# Side-chain substitutions in a minibinder for a Streptomyces ATP-binding protein

A tryptophan on a β-strand marked this site on an ATP-binding protein from an unclassified Streptomyces. It shared the surface with hydrophobic helical residues, several charged side chains and an arginine-bearing loop.

Target sequence: MASTSRGGRTYLSTPTSTGPPGYIETLERSDESVDRAEAFARHAVRVWSLDPVADRVALVMRELASNAVAFGTRGSICAAVRRVERRAVRVEVTDHARALPFLAPAASSGLRRVDEVAADWGTERLSWGGKAVWAIVRE

Starting minibinder, 78 residues: MTKEEVLSLVEAAAIAAANLKKQGMEMTDKKLKKLFDFIRFFPEYSKDFEELKKEDPEFYKSLLDKLKERFKEVVAKQ

Co-folded model of the target and the binder:
Amino acid sequence: MASTSRGGRTYLSTPTSTGPPGYIETLERSDESVDRAEAFARHAVRVWSLDPVADRVALVMRELASNAVAFGTRGSICAAVRRVERRAVRVEVTDHARALPFLAPAASSGLRRVDEVAADWGTERLSWGGKAVWAIVRE
Amino acid sequence: MTKEEVLSLVEAAAIAAANLKKQGMEMTDKKLKKLFDFIRFFPEYSKDFEELKKEDPEFYKSLLDKLKERFKEVVAKQ
């Protein structure tokens, strides 16, 4: 597991160990963590030289992470970006939250924005009981 | 979880879908199924939905169609 430093802070972000190459970060459930997730997703995309999708990837990460933060009361969230094809990035936020994140009136515009910029999105149940909300951004 | 509680979640998803359509999002059958997946995969309810699928598969199979019907009704009242 490797740590990286950015802007004078140390983030505990690690390369993914299985599946498509990418980065994963476990974050506190806080508004500051939404900013961190957005920034690390944008940075990862730029490291991969996929600059044309960097803004869309960052927007998707912000929407998924802010939804997870807004509707959970405890625990951390897990944010990941993976290069699933040469010109496609999967953004994923994993959460134990009790809320229906995109179905609340205050949060529904976030799903519309994700739908506008992503090629696909969805949810999946995880074997340990949590859920992942994911989106794919393609150049 | 009771069938009434399940139908209340389906109602909530239908209303959310109608709100998204009002905001300009195209609401295809595929997207309605994705919203249904948000409900049934939510950690608090996913076990209950698995049990419902085993205990009353006909009711369970009807839920997506009920969501689609209710969505159409809500949109028609807007």
């Amino acid at each position: 597991m490797a740590s990286t430093s950015r802007g004078g802070r140390t983030y505990l972000s690690t390369p993914t160990s299985t599946g498509p190459p990418g980065y994963i970060e476990t974050l506190e459930r806080s508004d500051e963590s939404v900013d961190r997730a957005e920034a690390f997703a944008r940075h990862a995309v730029r490291v991969w030289s996929l600059d044309p999708v960097a803004d869309r990837v960052a927007l998707v990460m912000r929407e998924l992470a802010s939804n997870a933060v807004a509707f959970g009361t405890r625990g951390s969230i897990c944010a990941a970006v993976r290069r699933v094809e040469r010109r496609a990035v999967r953004v994923e936020v994993t959460d134990h939250a009790r809320a229906l994140p995109f179905l609340a009136p205050a949060a529904s515009s976030g799903l519309r924005r994700v739908d506008e910029v992503a090629a696909d999105w969805g949810t999946e149940r995880l074997s340990w009981g949590g859920k992942a909300v994911w989106a794919i951004v393609r150049e | 979880m009771t069938k009434e509680e399940v139908l209340s979640l389906v109602e909530a998803a239908a209303i959310a879908a109608a709100n998204l359509k009002k905001q300009g999002m195209e609401m295809t059958d595929k997207k309605l199924k994705k919203l249904f997946d948000f409900i049934r995969f939510f950690p608090e309810y996913s076990k209950d939905f698995e049990e419902l699928k085993k205990e009353d598969p006909e009711f369970y199979k009807s839920l997506l169609d009920k969501l689609k019907e209710r969505f159409k009704e809500v949109v028609a009242k807007q």

Every structure and binding outcome here was computed, and none was measured.

In the starting model, that tryptophan, target W121, met binder residues M25, K34 and F38. The binder's first helix lay against target L103, S108 and L111, its second ran past target D115 and D120 to R125, and the following loop reached target R98. Each variant was made from the best design so far, called the reference, and compared with it.

1. Owing to A16L and L20F in the binder's first helix and F42Y in the loop after its second, the predicted complex weakened greatly. A16 had rested on target L103, L20 on S108 and L111, and F42 along A97 to P101. The variant could not be placed reliably. All three side chains grew, so crowding was plausible, but none could be singled out.

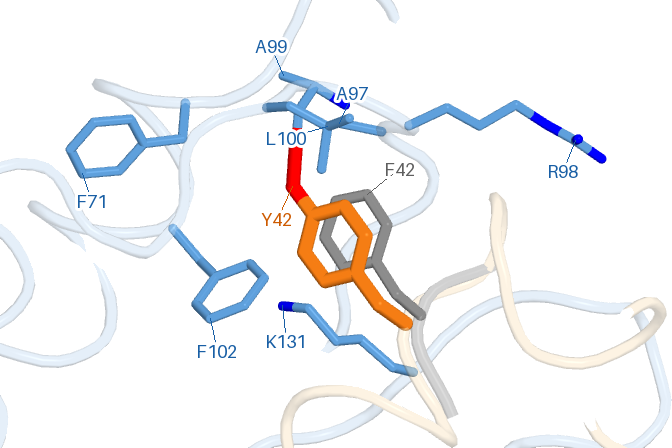
F42Y near target R98, A99 and L100, with the old side chain gray, the new one orange and target residues blue. In every panel, a dashed line is a polar contact in that particular model; the description keeps to bonds found in a majority of the models.

2. The predicted outcome of F41H, in the binder's second helix, was essentially no change in engagement. Histidine kept the phenylalanine's contacts with target E124 and R125 and added a hydrogen bond to T123, while the adjoining binder loop lost some packing. A more polar ring apparently served about as well, and the reference kept F41.

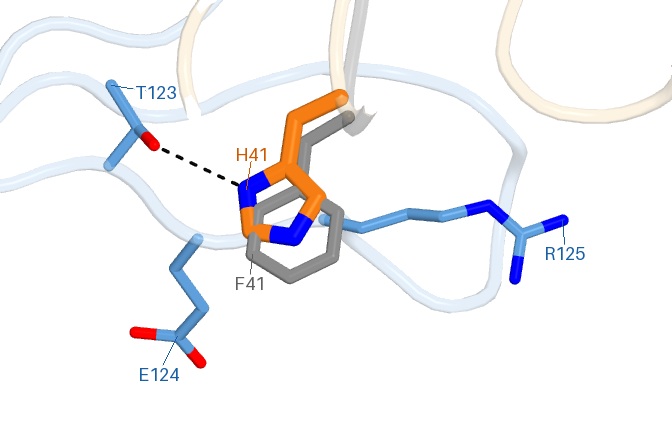
F41H beside target T123, E124 and R125.

3. The variant with A16H, D37S and F38L was predicted to bind worse. In the binder's second helix, D37 had only grazed target T123, whereas F38 had nestled among F102, W121, T123 and V133. No dependable arrangement emerged for the variant. Losing that ring was a reasonable suspect, but so was introducing histidine where A16 had met target L103.

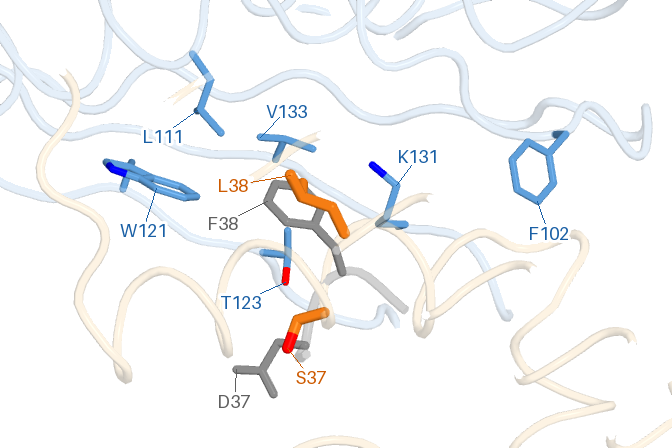
F38L and D37S with target F102, W121, T123 and V133.

4. With E44Y in the binder's loop, the modelled complex held about as before. Glutamate had packed against target R98 and formed a salt bridge with it, while tyrosine hardly reached it. That salt bridge seemed to contribute little, as is common for ion pairs exposed to water. The substitution was not kept.

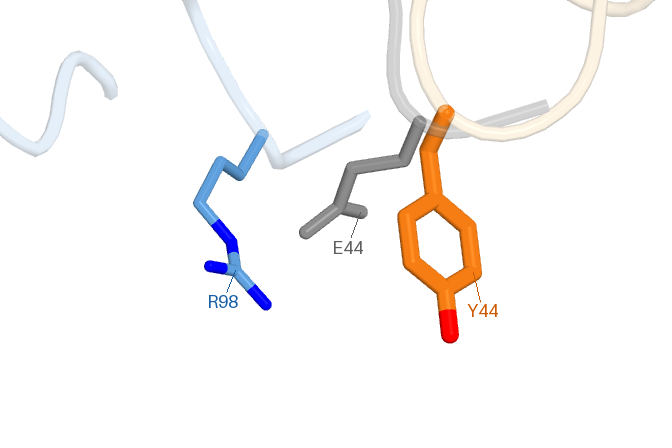
E44Y next to target R98.

5. The outcome of F42N for predicted engagement was a large improvement. Phenylalanine had spread over target A97 to P101 and K131. Asparagine covered less, touching R98 and L100, but hydrogen-bonded to the backbone of R98 and A99. Binder K31 also gained contact with target W121, and binder P43 with H96. This stretch of target backbone probably favored a polar partner over a hydrophobic cover. The variant became the reference.

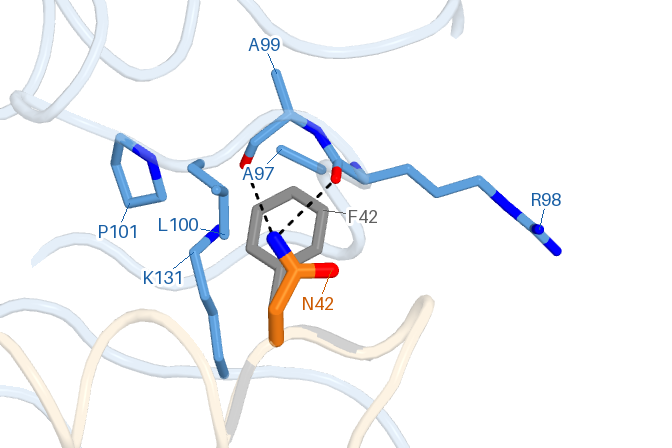
F42N along target A97 to P101, with K131.

6. The F41E variant was expected to bind worse. The binder's ring had lain across target T123, E124 and R125, and glutamate scarcely touched them. It formed no salt bridge with R125, and the like charge of E124 may have discouraged it. Lost packing on the strand seemed to outweigh the contacts gained by binder F38 and I39.

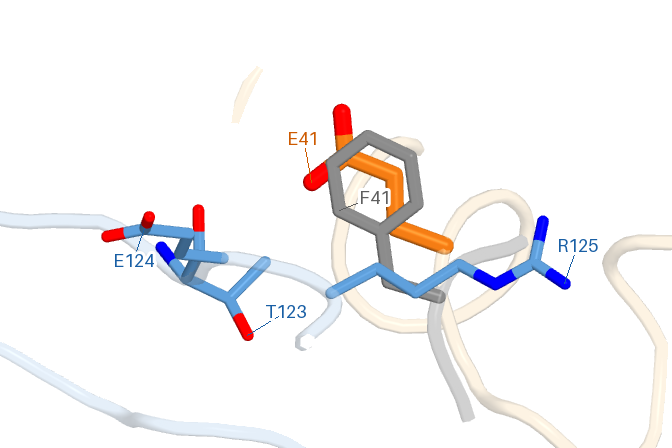
F41E with target T123, E124 and R125.

7. Owing to M25G, in the loop between the binder's first two helices, the computed complex weakened sharply. Methionine had packed against target R112, D115 and W121, whereas glycine merely brushed the first two. Binder Q23 gained a backbone hydrogen bond to R112, but this did not compensate. Removing the side chain probably left a gap and loosened the loop.

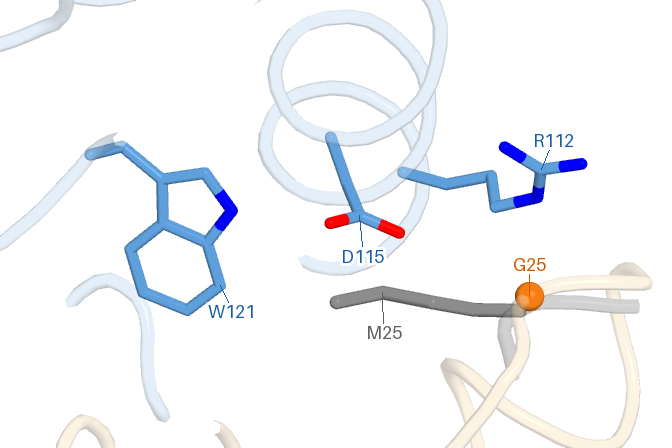
M25G facing target R112, D115 and W121.

8. The outcome of K31E, in the binder's second helix, was a large loss of predicted engagement. Lysine had formed a salt bridge with target D115 and leaned on W121. With glutamate, the binder found no convincing position. The simplest inference was that charge reversal had turned attraction to D115 into repulsion.

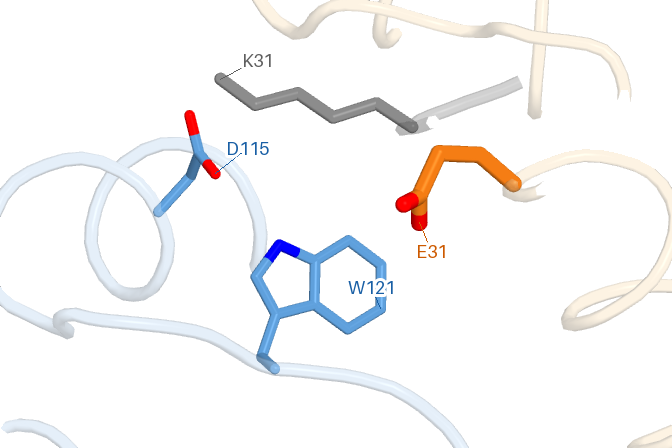
K31E beside target D115 and W121.

9. The variant combining A16P, L20E and F38Y was predicted to bind far worse, and its placement was too uncertain to interpret. Proline could have disrupted the binder's first helix, glutamate put a charge where leucine had met target L111, and tyrosine added a hydroxyl to the ring lodged among target F102, L103 and W121. These effects could not be separated.

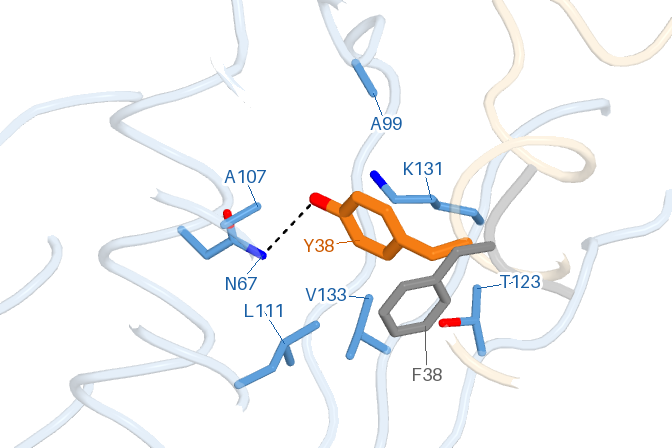
F38Y with target A99, L111, T123 and V133.

10. Owing to N42D, the modelled complex strengthened. Asparagine had hydrogen-bonded to the backbone of target R98 and A99. Aspartate bonded to that of A99 and L100 and added a salt bridge with R98. A carboxylate can accept hydrogen bonds from backbone amides while pairing with arginine, which probably explained the gain, although binder K30 also acquired a salt bridge with target D120. D42 was carried forward.

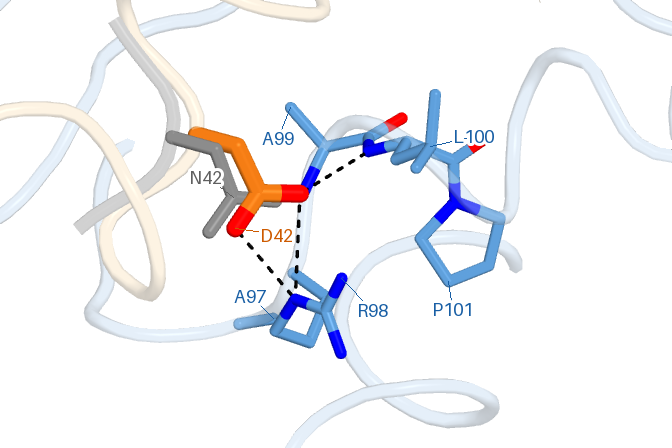
N42D against target A97 to P101.

11. The outcome of L35F, in the binder's second helix, was no appreciable change in predicted engagement. Leucine had only skimmed target L103, L111 and W121, and phenylalanine settled against them. Meanwhile binder Q23 lost its hydrogen bonds to target S108 and R112, so the gain and loss may have cancelled. The reference kept L35.

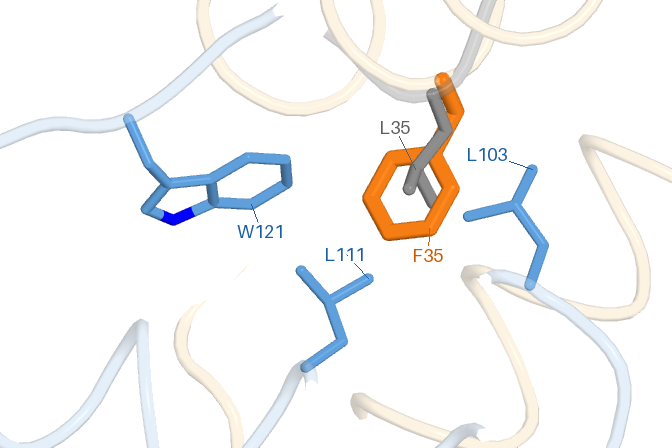
L35F among target L103, L111 and W121.

12. The F41M variant bound worse in the prediction. Methionine touched the same target residues as phenylalanine, T123, E124 and R125, so the local contacts did not explain the result. Elsewhere, binder K30 lost its salt bridge and binder E50 gained one. Since histidine had been tolerated and glutamate had not, this position perhaps preferred a flat ring against the strand.

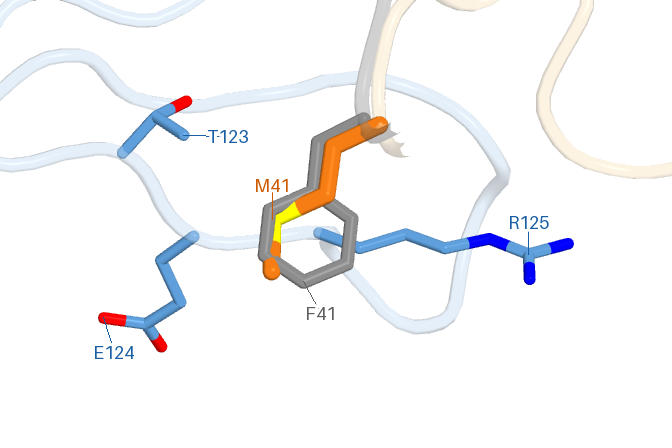
F41M over target T123, E124 and R125.

13. Owing to P43Y in the binder's loop, the predicted complex weakened. Proline had fitted against target H96, A97, G130 and K131, while tyrosine reached only G129. Binder D42 also lost its packing on target A99, and binder K30 its salt bridge. The compact, rigid proline probably both suited this surface and helped position D42.

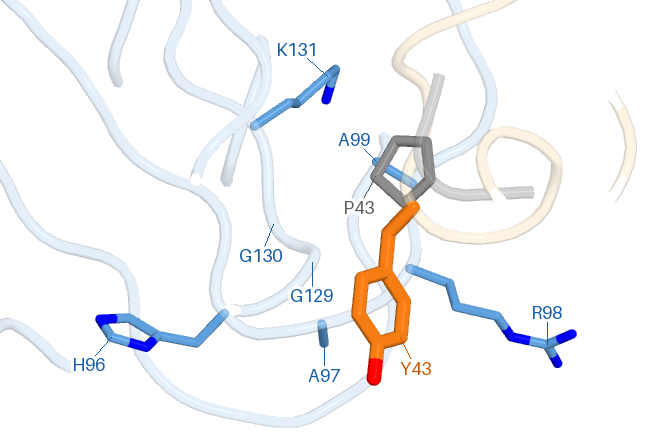
P43Y near target H96, A97 and G129 to K131.

14. The outcome of L20W, I39A and F41H together was a large loss in computed engagement. Tryptophan exchanged leucine's contact with target S108 for L111, R112 and D115, while binder M25 lost its hold on D115 and W121. Alanine gave up isoleucine's contact with target L100, and histidine retained only T123. The bulky tryptophan may have displaced M25, but this variant did not isolate it.

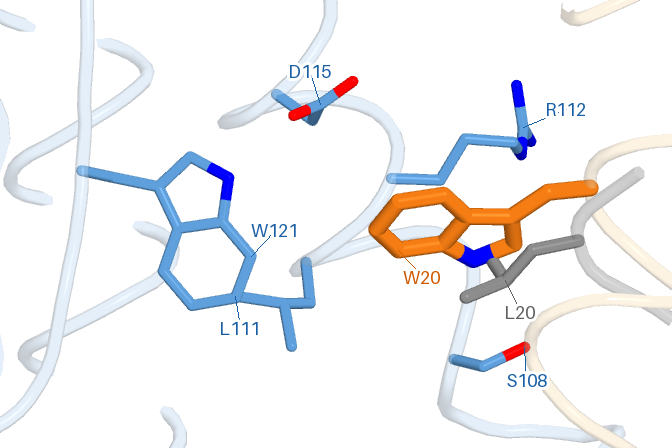
L20W with target S108, L111, R112, D115 and W121.

15. The F38V variant was predicted to bind worse. Valine still touched target A99 and L103 but no longer reached F102, W121 or T123, and binder M25 also came away from W121. Hydrophobicity alone seemed insufficient here, probably because a short, branched side chain could not span the gap between the target's helix and strand.

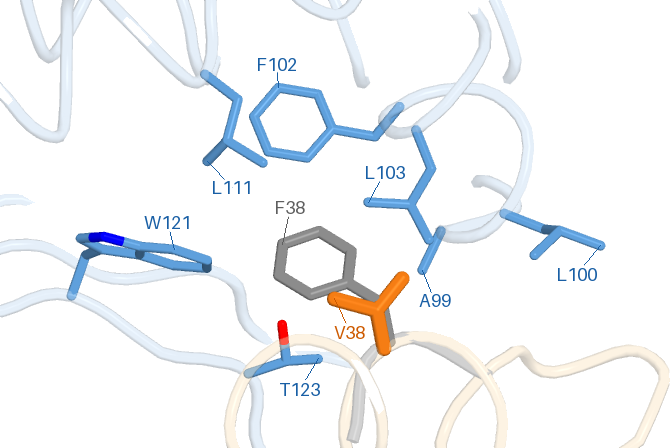
F38V among target A99, F102, L103, W121 and T123.

16. Owing to K33E and I39V in the binder's second helix and E50D in its third, the modelled complex strengthened. Position 33 made no consistent target contact either way, and valine touched target L100 less than isoleucine had. D50 formed a salt bridge with target R125, which E50 had only grazed in the reference. Binder L35 and F38 also gained packing on target W121 and V133, respectively. The salt bridge was a plausible contributor, but credit could not be assigned, and all three substitutions were carried forward.

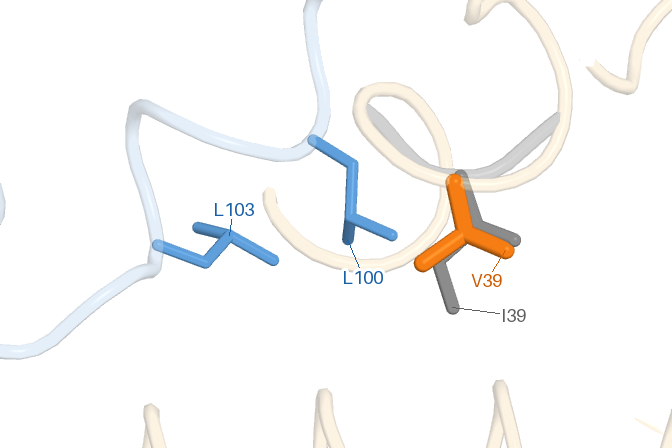
I39V beside target L100 and L103.

17. The outcome of K30R, in the binder's second helix, was little or no change in predicted engagement. Lysine made only glancing contact with target D120 in this reference, and arginine formed a salt bridge with it. Binder K34 already paired with D120, so another positive partner may have been redundant. K30 stayed.

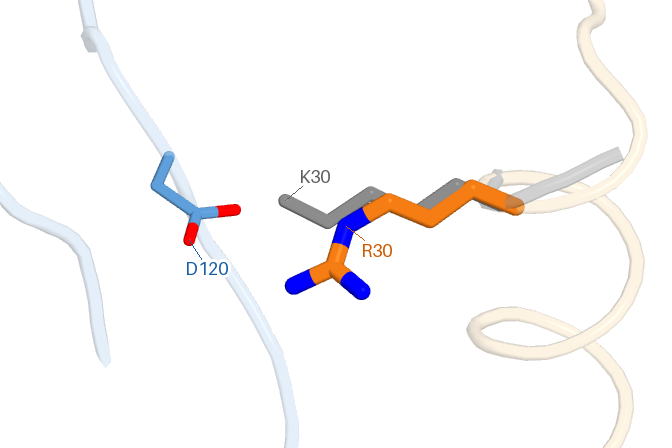
K30R next to target D120.

18. The A16L variant was expected to bind worse. Leucine rested on target L103, as alanine had. Farther away, binder Q23 lost its hydrogen bond to target R112, F38 its contact with A99, and D42 its salt bridge with R98. The extra bulk may have nudged the binder out of register, and the reference kept A16.

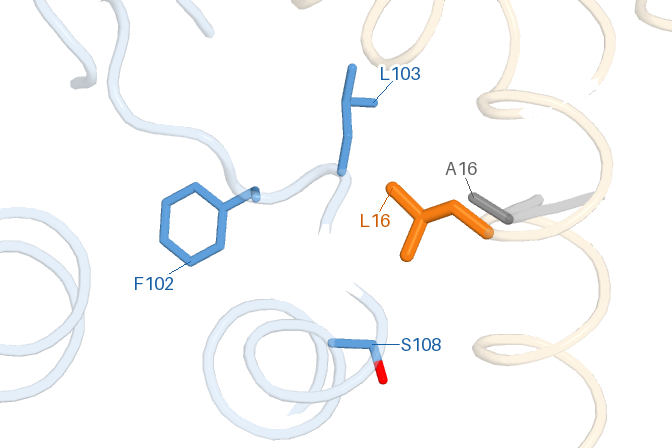
A16L near target F102, L103 and S108.

The best design was variant 16, which carried K33E, I39V, F42D and E50D relative to the start. It was predicted to bind far better than the starting design, with a confidently modelled interface.

Final sequence: MTKEEVLSLVEAAAIAAANLKKQGMEMTDKKLEKLFDFVRFDPEYSKDFDELKKEDPEFYKSLLDKLKERFKEVVAKQ

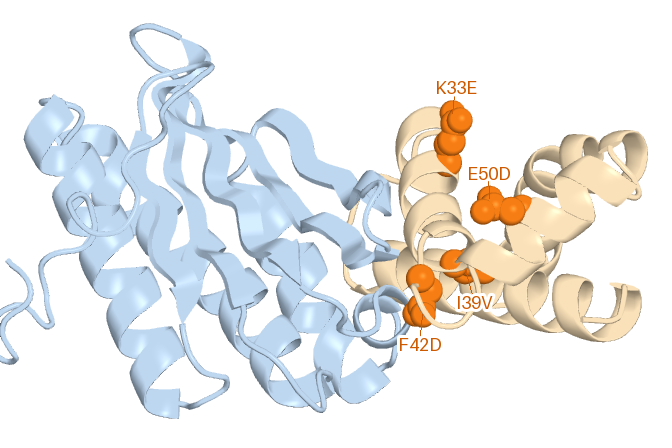
The whole final complex, with the target pale blue, the binder pale orange and the side chains changed by K33E, I39V, F42D and E50D as orange spheres.

The predictions favored a binder that gathered hydrophobic side chains around target W121, with a large aromatic ring at position 38 and a long side chain such as methionine at 25. Beside them, they favored a positive charge at 31 facing target D115. Binder K34 paired with target D120, although it was never varied. The clearest gains came at position 42, from a short polar side chain that hydrogen-bonded to the target backbone around A99, best of all an aspartate that also paired with R98.

Around these anchors, the predictions favored a small residue at binder position 16, a flat ring at 41 and proline at 43. Aspartate at 50, facing target R125, was supported only as part of a combination. Extra bulk at 35 or an extra salt bridge from 30 brought no predicted benefit. The changes to avoid were reversing the charge at 31, shrinking 25 or 38, enlarging 16 or 43, and replacing the ring at 41 with a flexible chain.